Antibody Fv design against a Bacillales radical SAM protein

Target, a radical SAM protein from Bacillales (possibly a single domain): MADYRFVWNERLHIHLPELEREWELYSREVQARIIEEWELIRGRIPDLIMQLEQSINGKQAELNNEENFERSCLLNAQIAEYASRINDLHIWYRLNQELESRRHS

Starting Fv, with each chain numbered sequentially: VH: DVQLQESGPGLVKPSQSLSLTCSVTGYSISSGGEWSWIRQFPGNKLEWMGYIYSDGLTSFNPSLKSRFSITRDTSKNQFFLKLNSVTTEDTATYYCTRVESYINAMAFWGQGTSVTVSS VL: DIQLTQTTSSLSASLGDRVTISCRASQDVKKRLNWYQQKPDGTVKLLIYYASKLHSGVPSRFTASGSGRDYSLAISNLEQEDIATYFCQQGLKSPYTFGGGTKLEIK

Predicted complex (target, then binder):
Amino acid sequence: MADYRFVWNERLHIHLPELEREWELYSREVQARIIEEWELIRGRIPDLIMQLEQSINGKQAELNNEENFERSCLLNAQIAEYASRINDLHIWYRLNQELESRRHS
Amino acid sequence: DVQLQESGPGLVKPSQSLSLTCSVTGYSISSGGEWSWIRQFPGNKLEWMGYIYSDGLTSFNPSLKSRFSITRDTSKNQFFLKLNSVTTEDTATYYCTRVESYINAMAFWGQGTSVTVSS
Amino acid sequence: DIQLTQTTSSLSASLGDRVTISCRASQDVKKRLNWYQQKPDGTVKLLIYYASKLHSGVPSRFTASGSGRDYSLAISNLEQEDIATYFCQQGLKSPYTFGGGTKLEIK
């Protein structure tokens, strides 16, 4: 328990695992517990991605009608940031497959 | 302990805009979680309207299209609903909630405020 | 949109009874199914999240189970304070939708 935790990531709006040991050093029972908890949490990732896509679409619509150059630059930067978050969420979503393949049996 | 309280007009005329305030105590709306609006129609049907994250990012029910927005004032620890071009079909009790993102559930609810849309 | 059906709109039971409330989803919601209690005065509380997990402060006489499309909430040893309407809600996919509710009355 004390050797791992799930920590809130403000930027990605999700708890992410922090493992203090190499994965293989956890017992079979602890590995199963970590995977189960991550499965609960990561199930939220598809919806988080969808919400970011919705926000990007809204900002794109604003950008299409924006005449002020400085505001256009701000909207573009926000869109790029949200796209970066989507990419990071895809990467985290795949973590479960990696850990499950290395699990004690 | 988090408490939420809705406030605003109870009667709105068709084609006007509905504006409601959610006042939050016991937790900073900028400290985490999602803050949402739910409405309950006559006949008990509940509808999720949308939410705003602690950092200002928003997500809306597509059924509300461009009529609906959520904003916030972190200095007052409040967030707001605005619904444009209302009709009698927008008559409902409106709730504000805090979503606990770890569990993806509306963990805390306000008491609700009744809004009637009538000429 | 994912539709949730609570086929029983009203239940009547006696103090001390056990009742079960059902919720069926239009598609697999992968256990991302929550239960709420709405008291007659309109106050709403979260009871259960992720199909079976008890929210903090909720009495242990509330239990829940389910998977796929089929979920249920059970209330054991009914008390007067359990007079309420119970709603299921899916948290899998936006827009997050609710069941029609099941009103519990104690005779």
């Amino acid at each position: 328990m004390a050797d791992y935790r799930f920590v809130w990531n403000e930027r990605l709006h999700i708890h992410l695992p922090e493992l203090e040991r190499e994965w293989e050093l956890y017992s079979r029972e602890v590995q199963a517990r970590i995977i189960e908890e991550w499965e609960l949490i990561r199930g939220r990732i598809p919806d988080l991605i969808m919400q970011l896509e919705q926000s990007i679409n809204g900002k794109q619509a604003e950008l299409n009608n924006e005449e002020n150059f400085e505001r256009s630059c701000l909207l573009n930067a926000q869109i790029a940031e949200y796209a970066s978050r989507i990419n990071d969420l895809h990467i985290w979503y795949r973590l479960n497959q990696e850990l499950e393949s290395r699990r004690h049996s | 302990d988090v408490q939420l309280q809705e406030s605003g007009p109870g009667l709105v005329k068709p084609s006007q805009s509905l504006s409601l305030t959610c006042s939050v105590t016991g937790y900073s709306i900028s400290s985490g979680g999602e803050w949402s609006w739910i409405r309950q129609f006559p006949g008990n049907k509940l509808e999720w309207m949308g939410y705003i994250y602690s950092d200002g990012l928003t997500s809306f029910n597509p059924s509300l299209k461009s009529r609906f927005s959520i904003t916030r004032d972190t200095s007052k620890n409040q967030f707001f609903l605005k619904l444009n071009s209302v009709t009698t079909e927008d008559t409902a009790t409106y709730y504000c909630t805090r979503v606990e993102s770890y569990i993806n559930a509306m963990a805390f609810w306000g008491q609700g405020t009744s809004v009637t849309v009538s000429s | 949109d994912i539709q949730l059906t609570q086929t029983t709109s009203s239940l009547s039971a006696s103090l001390g009874d056990r009742v079960t409330i059902s919720c069926r989803a239009s598609q697999d919601v992968k256990k991302r199914l929550n239960w709420y209690q709405q008291k007659p005065d309109g106050t709403v509380k979260l009871l259960i999240y992720y199909a079976s997990k008890l929210h903090s402060g909720v009495p242990s006489r509330f239990t829940a189970s389910g998977s796929g499309r089929d979920y249920s909430l059970a209330i054991s040893n009914l008390e007067q304070e359990d007079i309420a309407t119970y709603f299921c809600q899916q948290g899998l996919k936006s827009p997050y939708t609710f069941g029609g509710g099941t009103k519990l009355e104690i005779k």

All structures and binding outcomes here were predicted by computation, and none were measured.

1. VH Y102K in CDR-H3 and VL K30R in CDR-L1 were made in the starting design, whose placement was too uncertain to assign contacts to either old residue. Predicted binding after these mutations was far better than that of the start. VH K102 rested against target H15, and VL R30 formed a salt bridge with target E39, though close to the like-charged target R42. The charge pairing may have helped settle the Fv, but neither mutation was tested alone. This variant became the current lead.

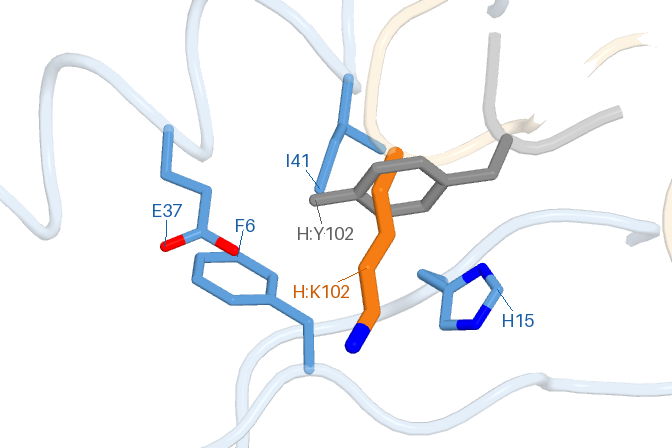
VH Y102K is shown with the old side chain in gray, the new one in orange, and target F6, H15, E37 and I41 in blue. These views use one predicted model apiece and draw its polar contacts as dashes; the text follows the consensus of the predictions, so the two can differ.

2. VH E34D shortened a CDR-H1 acid that paired with target R44, and VL Y50H replaced a CDR-L2 ring lying against target L40. The pair was predicted to destabilize the complex greatly, and the current lead stayed. The variant could not be placed reliably. Aspartate's shorter reach or histidine's poorer match to a leucine may have contributed.

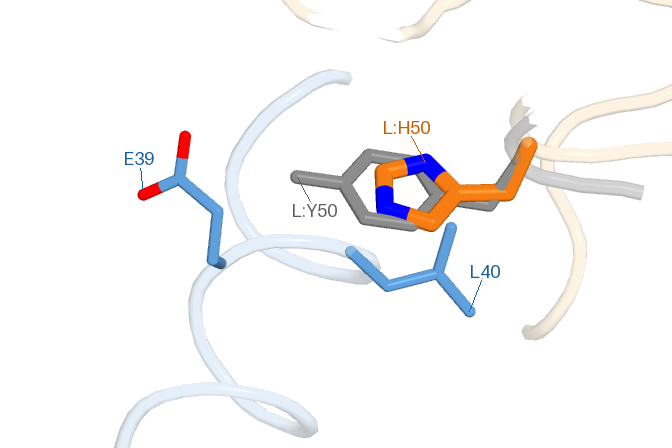
VL Y50H is shown beside target E39 and L40.

3. VH Y53N was combined with VL Y50N. VH Y53, in CDR-H2, had touched target H13, L48 and Q51 and hydrogen-bonded to target R44, while VL Y50 had covered target L40. The change severely hurt predicted binding and was dropped. No dependable binding mode emerged, plausibly because small amides could not replace broad aromatic surfaces.

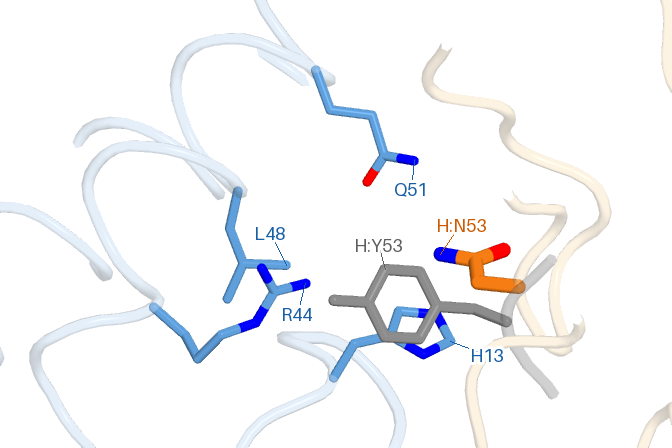
VH Y53N is shown with target H13, R44, L48 and Q51.

4. VH G32P altered a CDR-H1 glycine that grazed target W8. VL R32I removed a CDR-L1 arginine that engaged both the charge and the backbone of target E39. Modelled binding was far worse than that of the current lead, and the new contacts were uncertain. Isoleucine cannot make those polar bonds, and proline may have strained its loop.

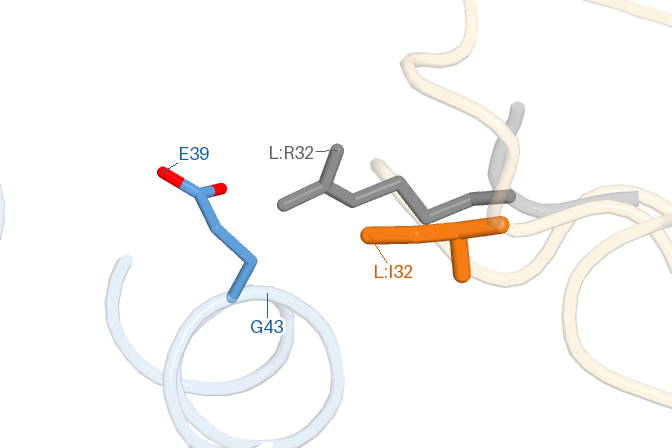
VL R32I is shown near target E39 and G43.

5. VH S101G and I103M both fell in CDR-H3, where the serine had hydrogen-bonded to target H15 and the isoleucine had brushed target L40. The computed outcome was a strongly destabilized complex, with no trustworthy arrangement to inspect. Glycine removed a hydroxyl and may have loosened the loop, though methionine's share was unknown. Neither was kept.

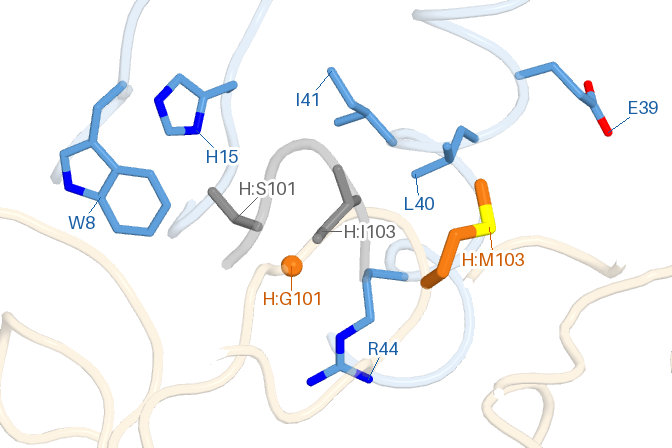
VH S101G and I103M are overlaid on the earlier design's pose, with target W8, H15, L40 and R44.

6. VH G33D put an acid at a CDR-H1 position in slight contact with target W8, and VL R32L replaced the arginine bonded to target E39. The change was predicted to hurt binding badly and was discarded. The Fv had no settled position. Leucine would have forfeited the polar contacts, while aspartate may have crowded the tryptophan.

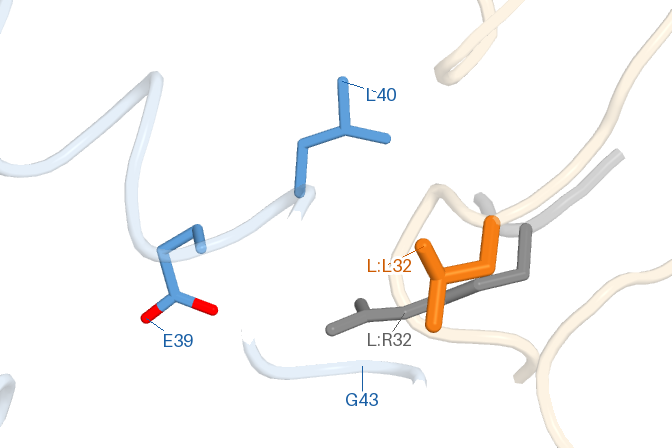
VL R32L is shown with target E39, L40 and G43.

7. VH N104P replaced a CDR-H3 residue that hydrogen-bonded to the target L40 backbone and leaned on target R44. VL R32K kept the positive charge facing target E39. Expected binding fell far below that of the current lead, and no reliable contacts could be read. Lysine may have been a poor substitute for arginine's hydrogen-bonding group, or proline may have distorted the loop.

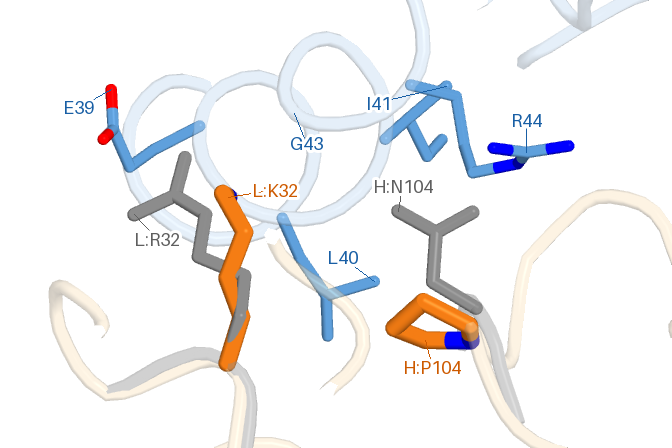
VL R32K and VH N104P are overlaid on the earlier design's pose, with target E39, L40, G43 and R44.

8. VH Y53G removed the side chain contacting target H13, R44, L48 and Q51. VL Y49F, in the framework, and VL Y50W changed the tyrosines against target L40. Together they destabilized the modelled complex and were not kept. VL W50 spread across target E37, L40 and I41, but VH G53 and VL F49 made no consistent contact. Bonds shifted elsewhere too: VH K102 gained a salt bridge to target E37, while VL K53 lost its bridge to target E36. The added contacts apparently did not offset the losses.

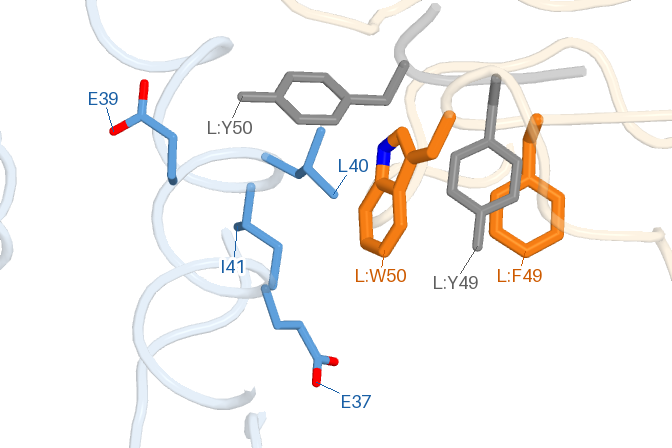
VL Y50W and Y49F are shown with target E37, E39, L40 and I41.

9. VH S31G, VH N104F and VL K93Y came together. VH S31, in CDR-H1, had no lasting contact, VH N104 met target R44 and the L40 backbone, and VL K93, in CDR-L3, only skimmed target D47. The change helped predicted binding, and the variant became the current lead. VL Y93 lay along target P46, D47 and M50, VH F104 rested on target R44, and VH G31 stayed unengaged. Target R44 lost its bonds to VH E34 and Y53 but gained a hydrogen bond with VH Y51. Broader aromatic packing may have explained the gain, though no mutation was isolated.

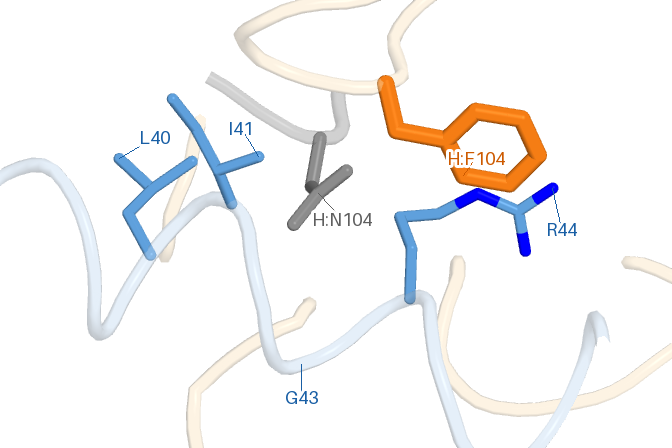
VH N104F is shown with target L40, I41, G43 and R44.

10. VH Y53F took the hydroxyl off a ring that now touched target H13. VL R32L replaced an arginine now hydrogen-bonded to the backbone of target E39 and L40. Predicted binding was far worse than that of the current lead. VH F53 kept target H13 and added L48, while VL L32 made only packing contacts with target L40 and G43. Elsewhere, VH D55 lost its contact with target E10. Since the ring stayed engaged, losing the arginine's backbone bonds seemed the likelier cause.

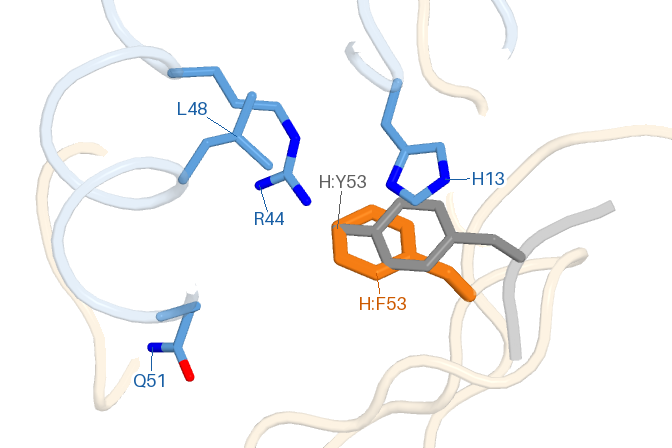
VH Y53F is shown with target H13, R44, L48 and Q51.

11. VH S101G, VL R32L and VL L92V were combined. The serine now sat against target W8, the arginine held the target E39 and L40 backbone, and the CDR-L3 leucine lightly touched target G43 and D47. The set was computed to destabilize the complex greatly and was dropped. Its binding mode was unresolved, but a looser CDR-H3 and lost backbone bonds could both have mattered.

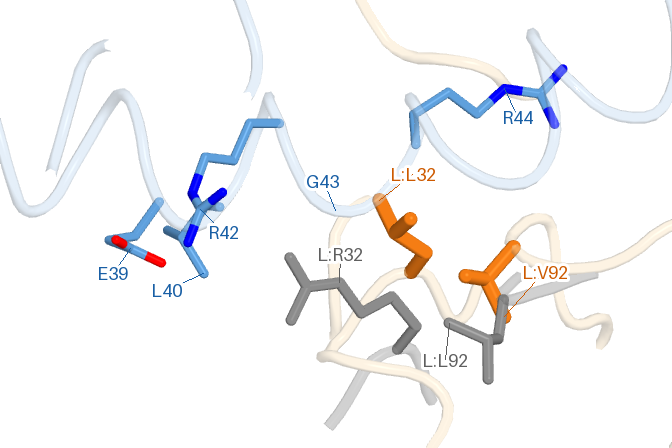
VL R32L and L92V are shown with target E39, L40, R42, G43 and R44.

12. VH S101G and VL L92V were repeated with VL R32 intact, changing the residues beside target W8 and target G43 and D47, respectively. The change hurt modelled binding severely and was not kept. VH G101 only grazed target H15, and VL V92 only grazed target D47. The pair was thus costly even with the arginine present, perhaps through lost packing against target W8.

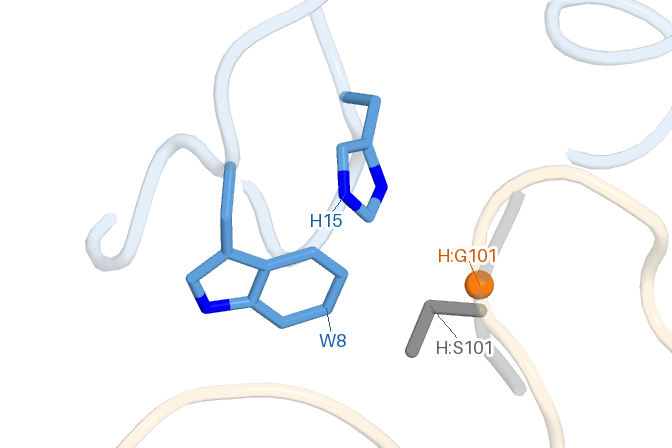
VH S101G is shown with target W8 and H15.

13. VH G32N enlarged the glycine at the edge of target W8, and VL S94Y enlarged a CDR-L3 serine whose backbone hydrogen-bonded to target D47. Computed binding was far poorer than that of the current lead, with no credible placement. Either site may have lacked room, but there were no contacts to confirm this.

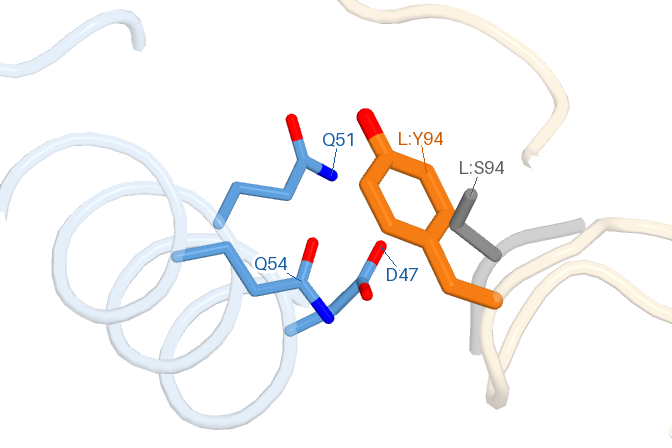
VL S94Y is overlaid on the earlier design's pose, with target D47, Q51 and Q54.

14. VH I103L altered a residue in marginal contact with target L40. VL Y96S removed a CDR-L3 tyrosine that hydrogen-bonded to target R44, D47 and Q51. The predicted outcome was a much less stable complex, and the current lead stood. The new contacts could not be established. Serine was probably too short to reach the tyrosine's partners, although the leucine could not be ruled out.

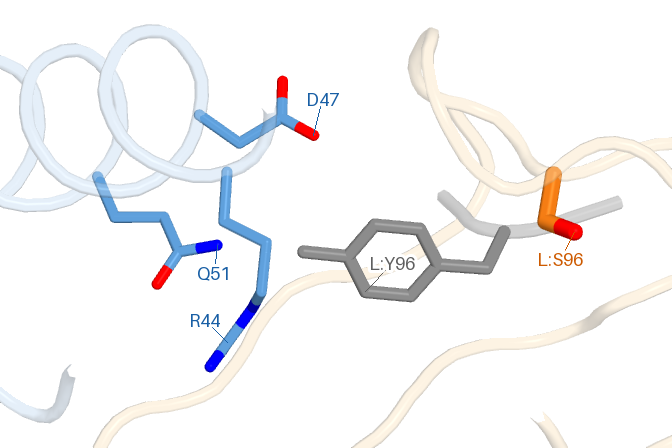
VL Y96S is shown with target R44, D47 and Q51.

15. VH Y53F, at the ring touching target H13, was paired with VL G91A, at a CDR-L3 position with no persistent target contact. The change was predicted to help binding, and both mutations entered the current lead. VH F53 reached target W8 as well as H13, while VL A91 still made no regular contact. Extra ring packing or a stiffer CDR-L3 may have been responsible. The result also pointed to VL R32L as the main liability in variant 10.

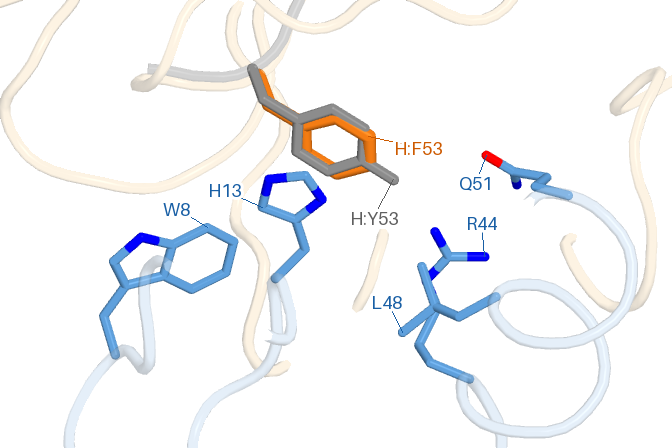
VH Y53F is shown among target W8, H13, R44, L48 and Q51.

16. VH Y51E in CDR-H2 and VL Y96Q replaced tyrosines that both hydrogen-bonded to target R44 and Q51, with VL Y96 also holding target D47. Predicted binding was worse than that of the current lead. VH E51 formed a salt bridge with target R44 and kept the Q51 bond, but sat near the like-charged target D47. VL Q96 had no sustained contact. Repulsion and the loss of VL Y96's bonds probably outweighed the new bridge.

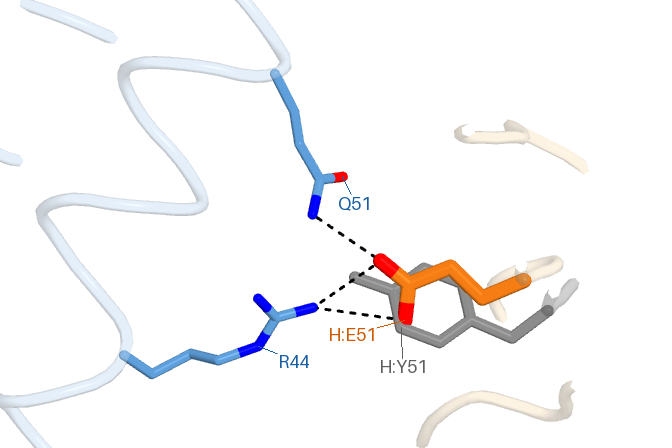
VH Y51E is shown with target R44 and Q51.

Variant 15 was the best overall, with a confidently modelled interface and far better predicted binding than the start. It carried VH S31G, Y53F, Y102K and N104F, and VL K30R, G91A and K93Y.

Final sequence: VH: DVQLQESGPGLVKPSQSLSLTCSVTGYSISGGGEWSWIRQFPGNKLEWMGYIFSDGLTSFNPSLKSRFSITRDTSKNQFFLKLNSVTTEDTATYYCTRVESKIFAMAFWGQGTSVTVSS VL: DIQLTQTTSSLSASLGDRVTISCRASQDVRKRLNWYQQKPDGTVKLLIYYASKLHSGVPSRFTASGSGRDYSLAISNLEQEDIATYFCQQALYSPYTFGGGTKLEIK

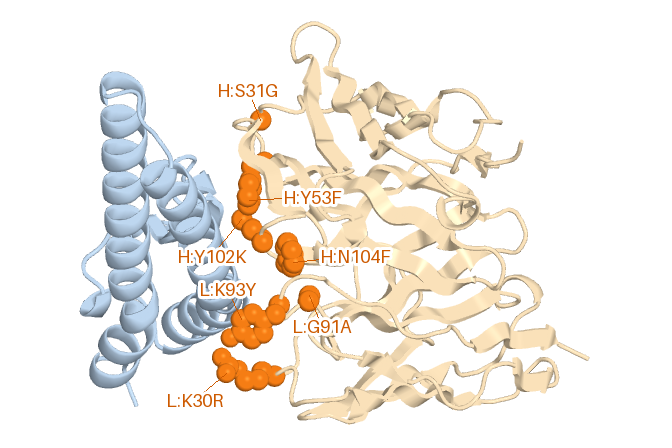
The final complex is shown with the target in pale blue, the binder in pale orange, and side chains that differ from the start as orange spheres.

The predictions favored aromatic residues along the target's helical surface. VH Y51 and VL Y96 supplied hydrogen bonds to target R44 and Q51, with VL Y96 also engaging target D47. VH F104 lay against target R44, VL Y93 covered target P46, D47 and M50, and VL Y49 and Y50 met target L40. Around target W8, E10 and H13, the favored arrangement was a ring at VH 53, polar residues at VH 54 and 55, and serine at VH 101.

They also favored long basic side chains near the target's acidic stretch: VL K53 at target E36, VH K102 at target E37, and VL R32 on the backbone of target E39 and L40. Changes to avoid, all judged only in combination, included replacing VL R32, Y50 or Y96, removing the ring at VH 53, enlarging VH G32 or G33, putting glycine at VH 101, and placing an acid beside target D47.